# A minibinder for UPF0102 protein CO173_00725

The target is UPF0102 protein CO173_00725 from the Parcubacteria group, or possibly one domain of it. Its site combines a helix face with an adjacent strand and loop. All structures and binding outcomes here are computer predictions, not measurements.

Target sequence: MDLRRIFGNKAEDLTAKYLQNKGLKIIAKQYRSRFGEIDLIALDGSEVVFVEVKARKTSDFGFPEESVTASKIEKIIAVGDKFLKEKNWLLKPWRIDVVAITFGKTELEFNHIEGVGE

Starting binder, 63 residues: RKAKESTGRINAFNADGDFSRDELELRIDAALFALEKADYTPEEEKKILENIEKLIKKAEEKQ

In silico complex, binder last:
């Protein structure tokens, strides 16, 4: 638990900078409700983006969306709905993205999957 | 509608590009993250630290 939390926090910070460099505005980190937690929330123009961050070692086959369960997506939607209600943003378009950081000997690789679960 | 995928790669040993300040900051943080997570030899670590120093100097020049 504690090691995963520490590792996740650093991956989230790195992902936030990666997404900012791509033009997204980070507006929340580790947003929690009784339904769960969203790692990052960003704006891509007028669209609200709920971001799940994953970090893994070395090459893995398949896309990061294949490791995000339907149950996790349902939790992200529930938490995101709370966030949208708090901001009075119920009419804003939104999506779920996954960013996987893969770290190897010489490179870090970011895989950014936009629009998971739609 | 299909999910869109994009890939970005950051080489921990490369400090020689002409990067914007935002890209320099990302590369510095990525190199520091790599030092924590990957198993490097002492020679590899020294090279990464040298590259971090170069990136920091370039970022200071873009202030």
């Amino acid at each position: 638990m504690d090691l995963r939390r520490i590792f996740g926090n650093k991956a989230e910070d790195l992902t936030a900078k990666y997404l900012q460099n791509k033009g997204l505005k980070i507006i929340a980190k580790q947003y929690r409700s009784r339904f769960g937690e969203i790692d990052l929330i960003a704006l891509d123009g007028s669209e609200v983006v709920f971001v799940e961050v994953k970090a893994r070692k070395t090459s893995d086959f398949g896309f990061p969306e294949e490791s995000v369960t339907a149950s996790k997506i349902e939790k992200i939607i529930a938490v995101g709905d709370k966030f949208l209600k708090e901001k009075n943003w119920l009419l804003k378009p939104w999506r779920i993205d996954v960013v996987a950081i893969t770290f190897g000997k010489t490179e870090l690789e970011f895989n950014h999957i936009e629009g998971v679960g739609e | 509608r299909k999910a869109k995928e994009s890939t970005g790669r950051i080489n921990a040993f490369n400090a020689d590009g002409d990067f914007s300040r935002d890209e320099l900051e990302l590369r510095i943080d990525a190199a520091l993250f790599a030092l924590e997570k990957a198993d490097y030899t002492p020679e590899e670590e020294k090279k990464i630290l040298e590259n971090i120093e170069k990136l920091i100097k370039k970022a200071e020049e873009k202030q």

The binder's first strand pairs with target residues 108 to 114, and its first helix lies against the target helix. Each round mutates the best design so far and is compared with it. Mutated positions always belong to the binder.

## The loops and their neighbours

Q: Round 1 changes F to K at position 13, a loop residue resting on target T106. Is the variant predicted to bind more strongly or more weakly?

A: More weakly. The model finds no convincing placement for the binder, perhaps because lysine cannot replace the ring's flat surface.

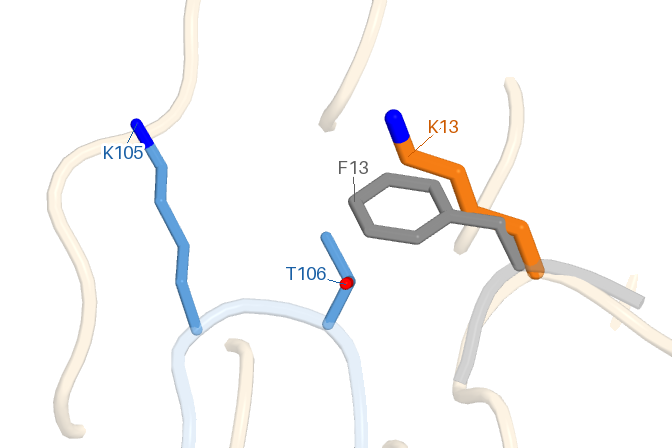
F to K at position 13 near target K105 and T106, with the old side chain gray, the new one orange and target residues blue. In every panel, a dashed line is a polar contact in that particular model; some don't hold up in repeat predictions, and the text doesn't count them.

Q: Helix residue K37 lies against target F7 and F103. With K to L at position 37, would you expect a stronger or weaker binder?

A: Neither; the prediction is comparable. Leucine reaches both rings, suggesting that lysine's carbon chain does the work here. K37 stays.

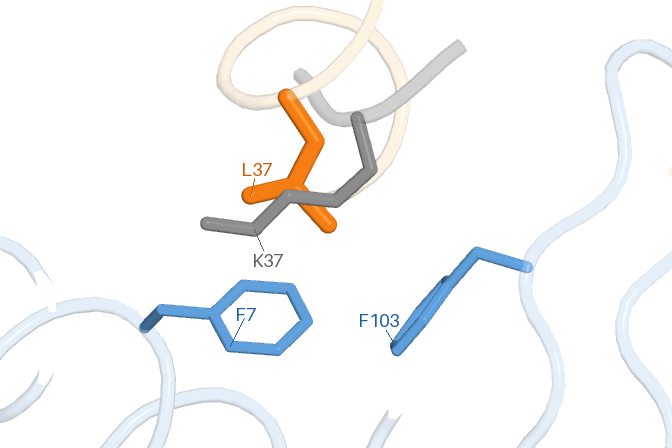
K to L at position 37, with target F7 and F103.

Q: Strand residue E5 contacts target F63 and I113, while loop residue A38 grazes target G104. After E to P at position 5 and A to V at position 38, how well should the binder bind?

A: Probably about as well as before. Proline only brushes target H112 and I113, while valine meets target F103. Loss and gain may cancel, and neither mutation is kept.

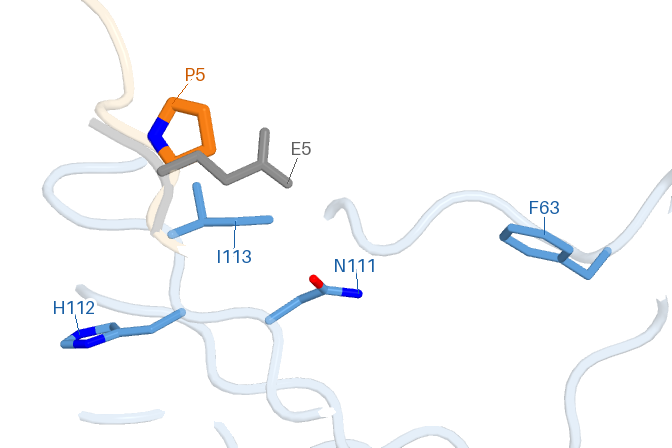
E to P at position 5, with target F63, H112 and I113.

Q: In the helix, L26 sits against target K17 and Y18, and E36 forms a salt bridge with target K10. Is L to E at position 26, with E to Q at position 36, harmful or helpful to predicted binding?

A: Harmful, apparently, and no reliable complex emerges. The pair removes both a hydrophobic side chain and a complementary charge, so either could be responsible.

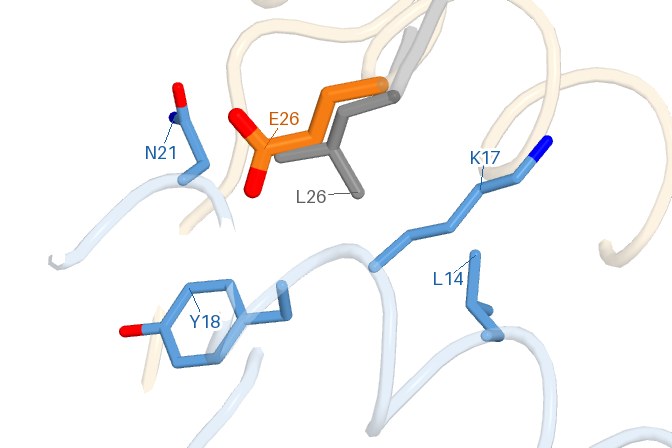
L to E at position 26, laid onto the earlier pose, with target L14, K17, Y18 and N21.

Q: Helix residue E23 just brushes target N21. May I ask whether E to A at position 23 reduces the predicted hold?

A: Yes, it does, and the binder's placement becomes uncertain. So faint a contact does not explain the loss.

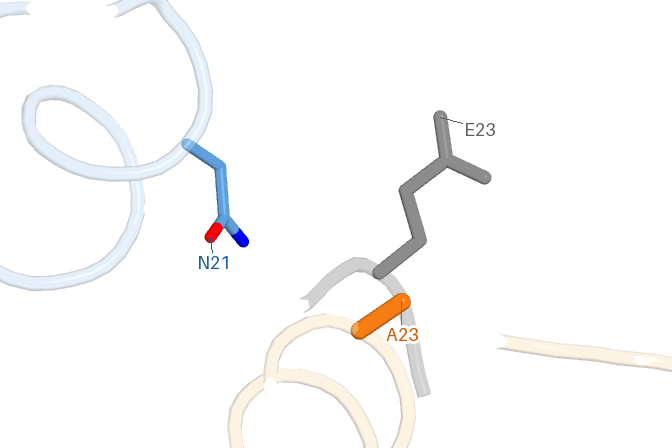
E to A at position 23, with target N21.

## Mid-strand and the first helix

Q: Round 6 changes G to K at position 8, where the strand's backbone hydrogen-bonds with that of target F110. Is predicted binding stronger or weaker?

A: Much stronger. Lysine keeps the pairing and lies against target Y18 and F110, probably filling space that glycine leaves empty. Binder L26 also reaches F110, and target K17 swaps its salt bridge from binder D29 to E25. K8 is carried forward.

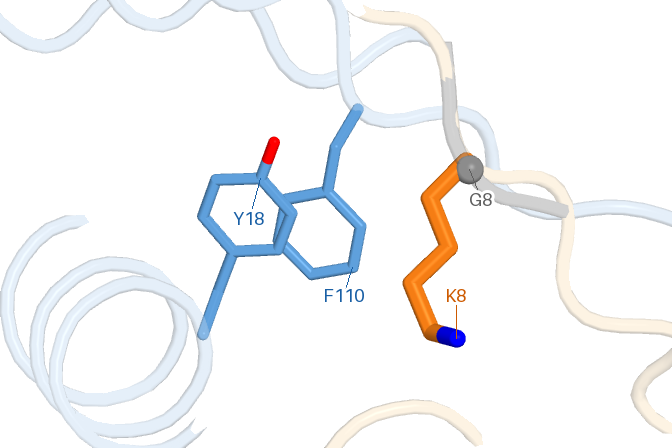
G to K at position 8, with target Y18 and F110.

Q: Helix residue L35 makes a backbone hydrogen bond with target R4. With L to N at position 35, would you expect a stronger or weaker binder?

A: Weaker, by prediction. Asparagine has no lasting target contact, and its lower helix propensity may unsettle this stretch.

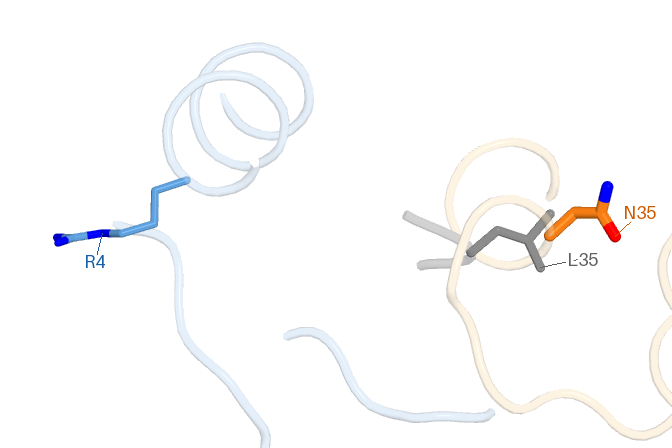
L to N at position 35, with target R4.

Q: Loop residue A38 grazes target F103 and G104. After A to F at position 38, how well should the binder bind?

A: Probably less well. The ring contacts target F103, G104 and K105, but binder F33 loses target N9 and A11 while gaining F7. The added bulk may shift the helix.

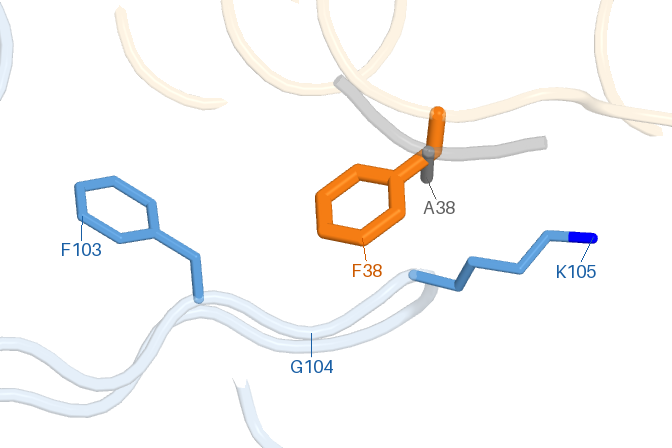
A to F at position 38, with the old binder laid onto the new pose, beside target F103, G104 and K105.

Q: Helix residue A30 rests on target L108. Is A to P at position 30 harmful or helpful in the model?

A: Very harmful, apparently, leaving no credible binding arrangement. Proline lacks the backbone NH that a helix needs and probably distorts this face.

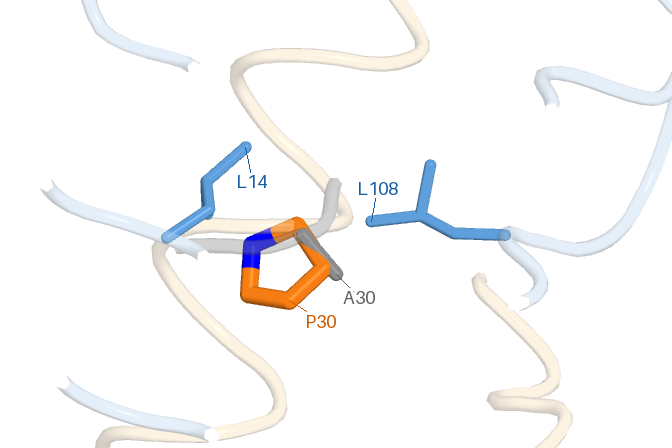
A to P at position 30, with target L14 and L108.

## The strand pairing

Q: Strand residue K4 pairs its backbone with target E114 and rests against it. May I ask whether K to V at position 4 loosens the predicted hold?

A: No, the hold is about the same. Valine preserves both contacts, so the charge seems dispensable. K4 stays.

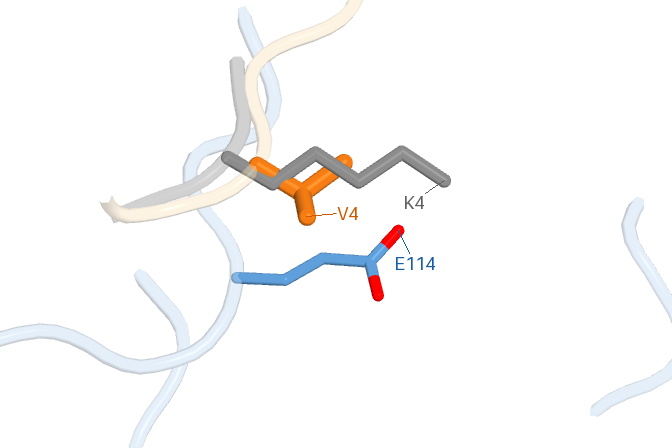
K to V at position 4, with target E114.

Q: Round 11 changes K to E at position 4, again beside target E114. Is predicted binding stronger or weaker?

A: Neither, about on par. The backbone pairing survives despite the neighbouring like charges, and probably matters more than the side chain. K4 again stays.

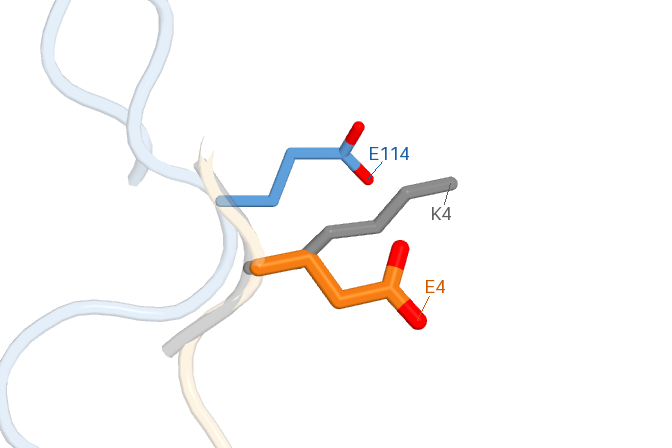
K to E at position 4, with target E114.

Q: K8 contacts target Y18 and F110. With K to R at position 8, would you expect a stronger or weaker binder?

A: Weaker, the model says. Arginine keeps the same contacts, so they do not explain the drop. Its broader tip may fit less comfortably.

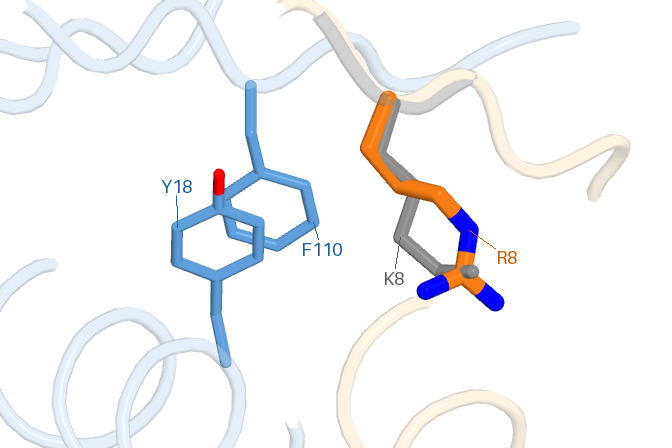
K to R at position 8, with target Y18 and F110.

## The helix face and its flanks

Q: Helix residue F33 nestles among target N9, K10, A11, L14, F103 and L108. After F to I at position 33, how well should the binder bind?

A: Probably far less well. Isoleucine retains only K10, L14 and F103 of these, and seems too small to fill the largely hydrophobic pocket.

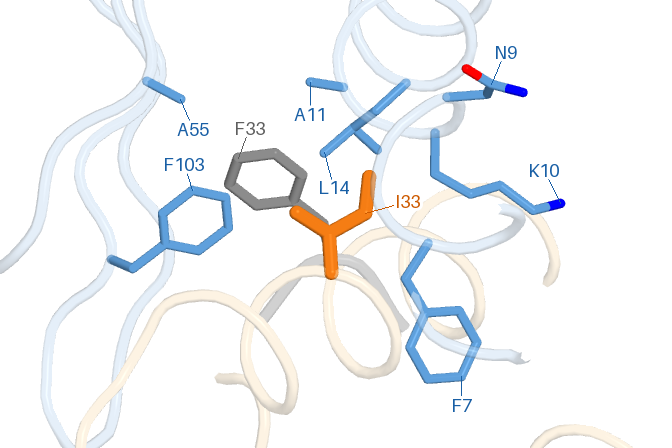
F to I at position 33, with target N9, K10, A11, L14 and F103.

Q: Strand residue N11 skims target T106 and E107, and A38 skims target F103 and G104. Is N to D at position 11, with A to F at position 38, harmful or helpful to predicted binding?

A: Harmful, apparently. Aspartate stays peripheral, while the ring spreads over target K57 and F103 to K105. F38 alone already scores below alanine, so aspartate's share is unclear.

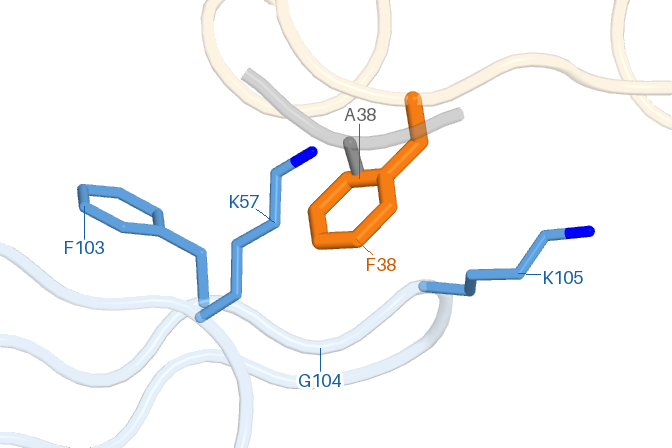
A to F at position 38, with target K57, F103, G104 and K105.

Q: Loop residue A3 grazes target I113 to G115, and helix residue D29 grazes target N9, L14 and K17. May I ask whether A to T at position 3, with D to E at position 29, reduces the predicted hold?

A: No, it is essentially unaffected. Threonine hydrogen-bonds to the target G115 backbone and glutamate only brushes target L14. These fringe contacts may count for little, and neither mutation is kept.

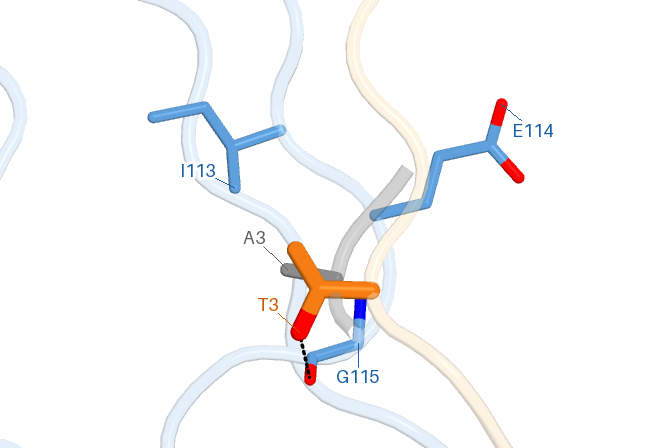
A to T at position 3, with target I113, E114 and G115.

Q: Round 16 changes D to H at position 22, a helix residue making a backbone hydrogen bond with target N21. Is predicted binding stronger or weaker?

A: Weaker. That bond disappears, as does binder E25's salt bridge to target K17, though binder D29 takes over the bridge. Aspartate may better stabilize the helix's start.

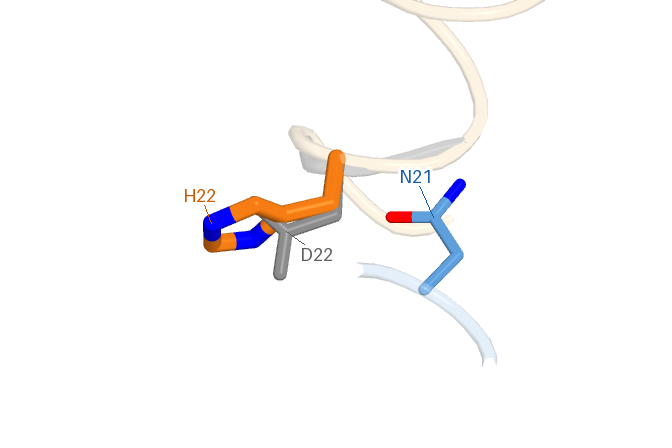
D to H at position 22, with target N21.

Q: Loop residue Y40 rests on target K105 and hydrogen-bonds to the target backbone at G104 and K105. With Y to E at position 40, would you expect a stronger or weaker binder?

A: Much weaker, by prediction. Glutamate hardly reaches K105. An opposite charge seems a poor substitute for tyrosine's ring and hydroxyl.

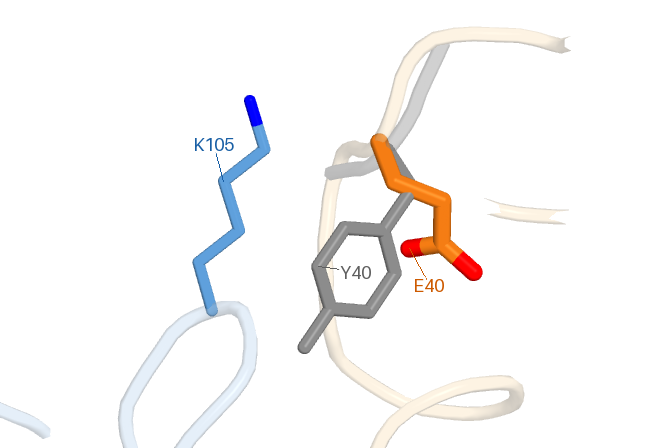
Y to E at position 40, with the old binder laid onto the new pose, beside target K105.

## The strand and the target's loop

Q: Strand residue S6 hydrogen-bonds to target K22 and pairs with the target H112 backbone, while loop residue A12 pairs with the target T106 backbone. After S to N at position 6 and A to L at position 12, how well should the binder bind?

A: Probably far better. Both pairings remain, asparagine trades K22 for a hydrogen bond to target E114, and leucine lies across target T106 and E107. Binder E36 also regains its salt bridge to target K10. Either mutation could drive the gain, and both are carried forward.

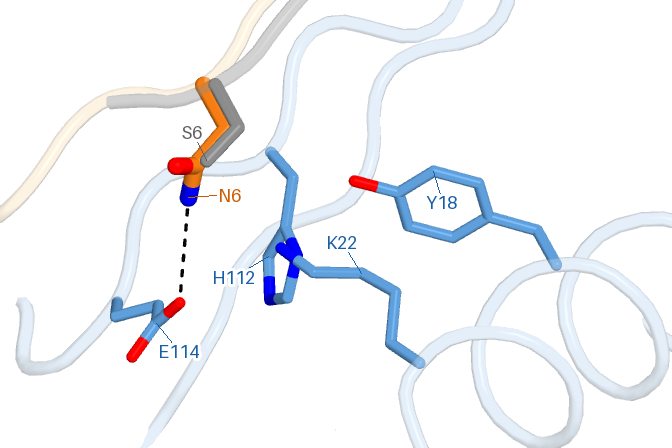
S to N at position 6, with target Y18, K22, H112 and E114.

Q: A38 now rests on target F103. Is A to F at position 38 harmful or helpful to predicted binding in this setting?

A: Harmful, apparently. The ring reaches target K57 and F103 to K105, but binder A30 leaves target L108 and binder E25 loses target K17. Again, bulk may displace the helix.

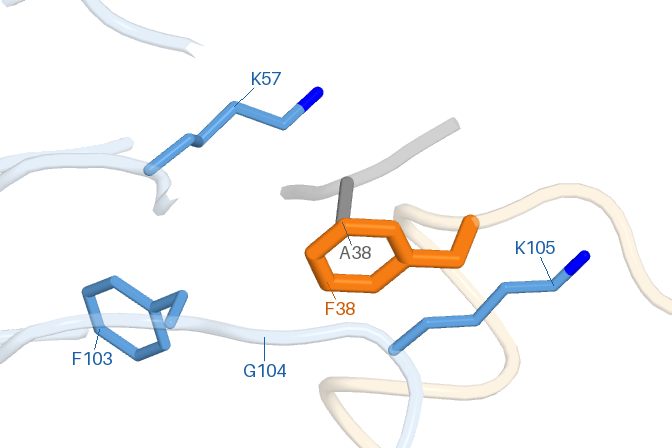
A to F at position 38, with target K57, F103, G104 and K105.

## What the target wants

The best design overall comes from round 18 and carries N6, K8 and L12. It is predicted to bind far better than the start, with a confidently modelled interface.

Final binder: RKAKENTKRINLFNADGDFSRDELELRIDAALFALEKADYTPEEEKKILENIEKLIKKAEEKQ

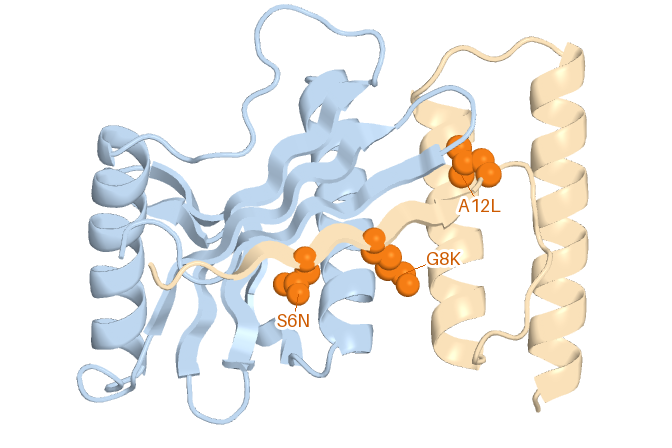
The whole final complex, with the target pale blue, the binder pale orange and side chains that differ from the start as orange spheres.

The predictions favor a binder whose backbone pairs with the target from T106 to E114. They prefer lysine at position 8, against target Y18 and F110, to glycine or arginine. N6 and L12 are favored as a pair, while position 4 tolerates K, V or E.

On the binder helix, the predictions favor aromatic F33 in the pocket around target L14, F103 and L108, and either K or L at position 37 against target F7 and F103. They support keeping D22, E23, L35 and the L26 and E36 combination. At the target's loop, they favor the rings of binder F13 and Y40.

They argue against proline at position 30, isoleucine at 33, phenylalanine at 38, and replacing either loop ring with a charged side chain.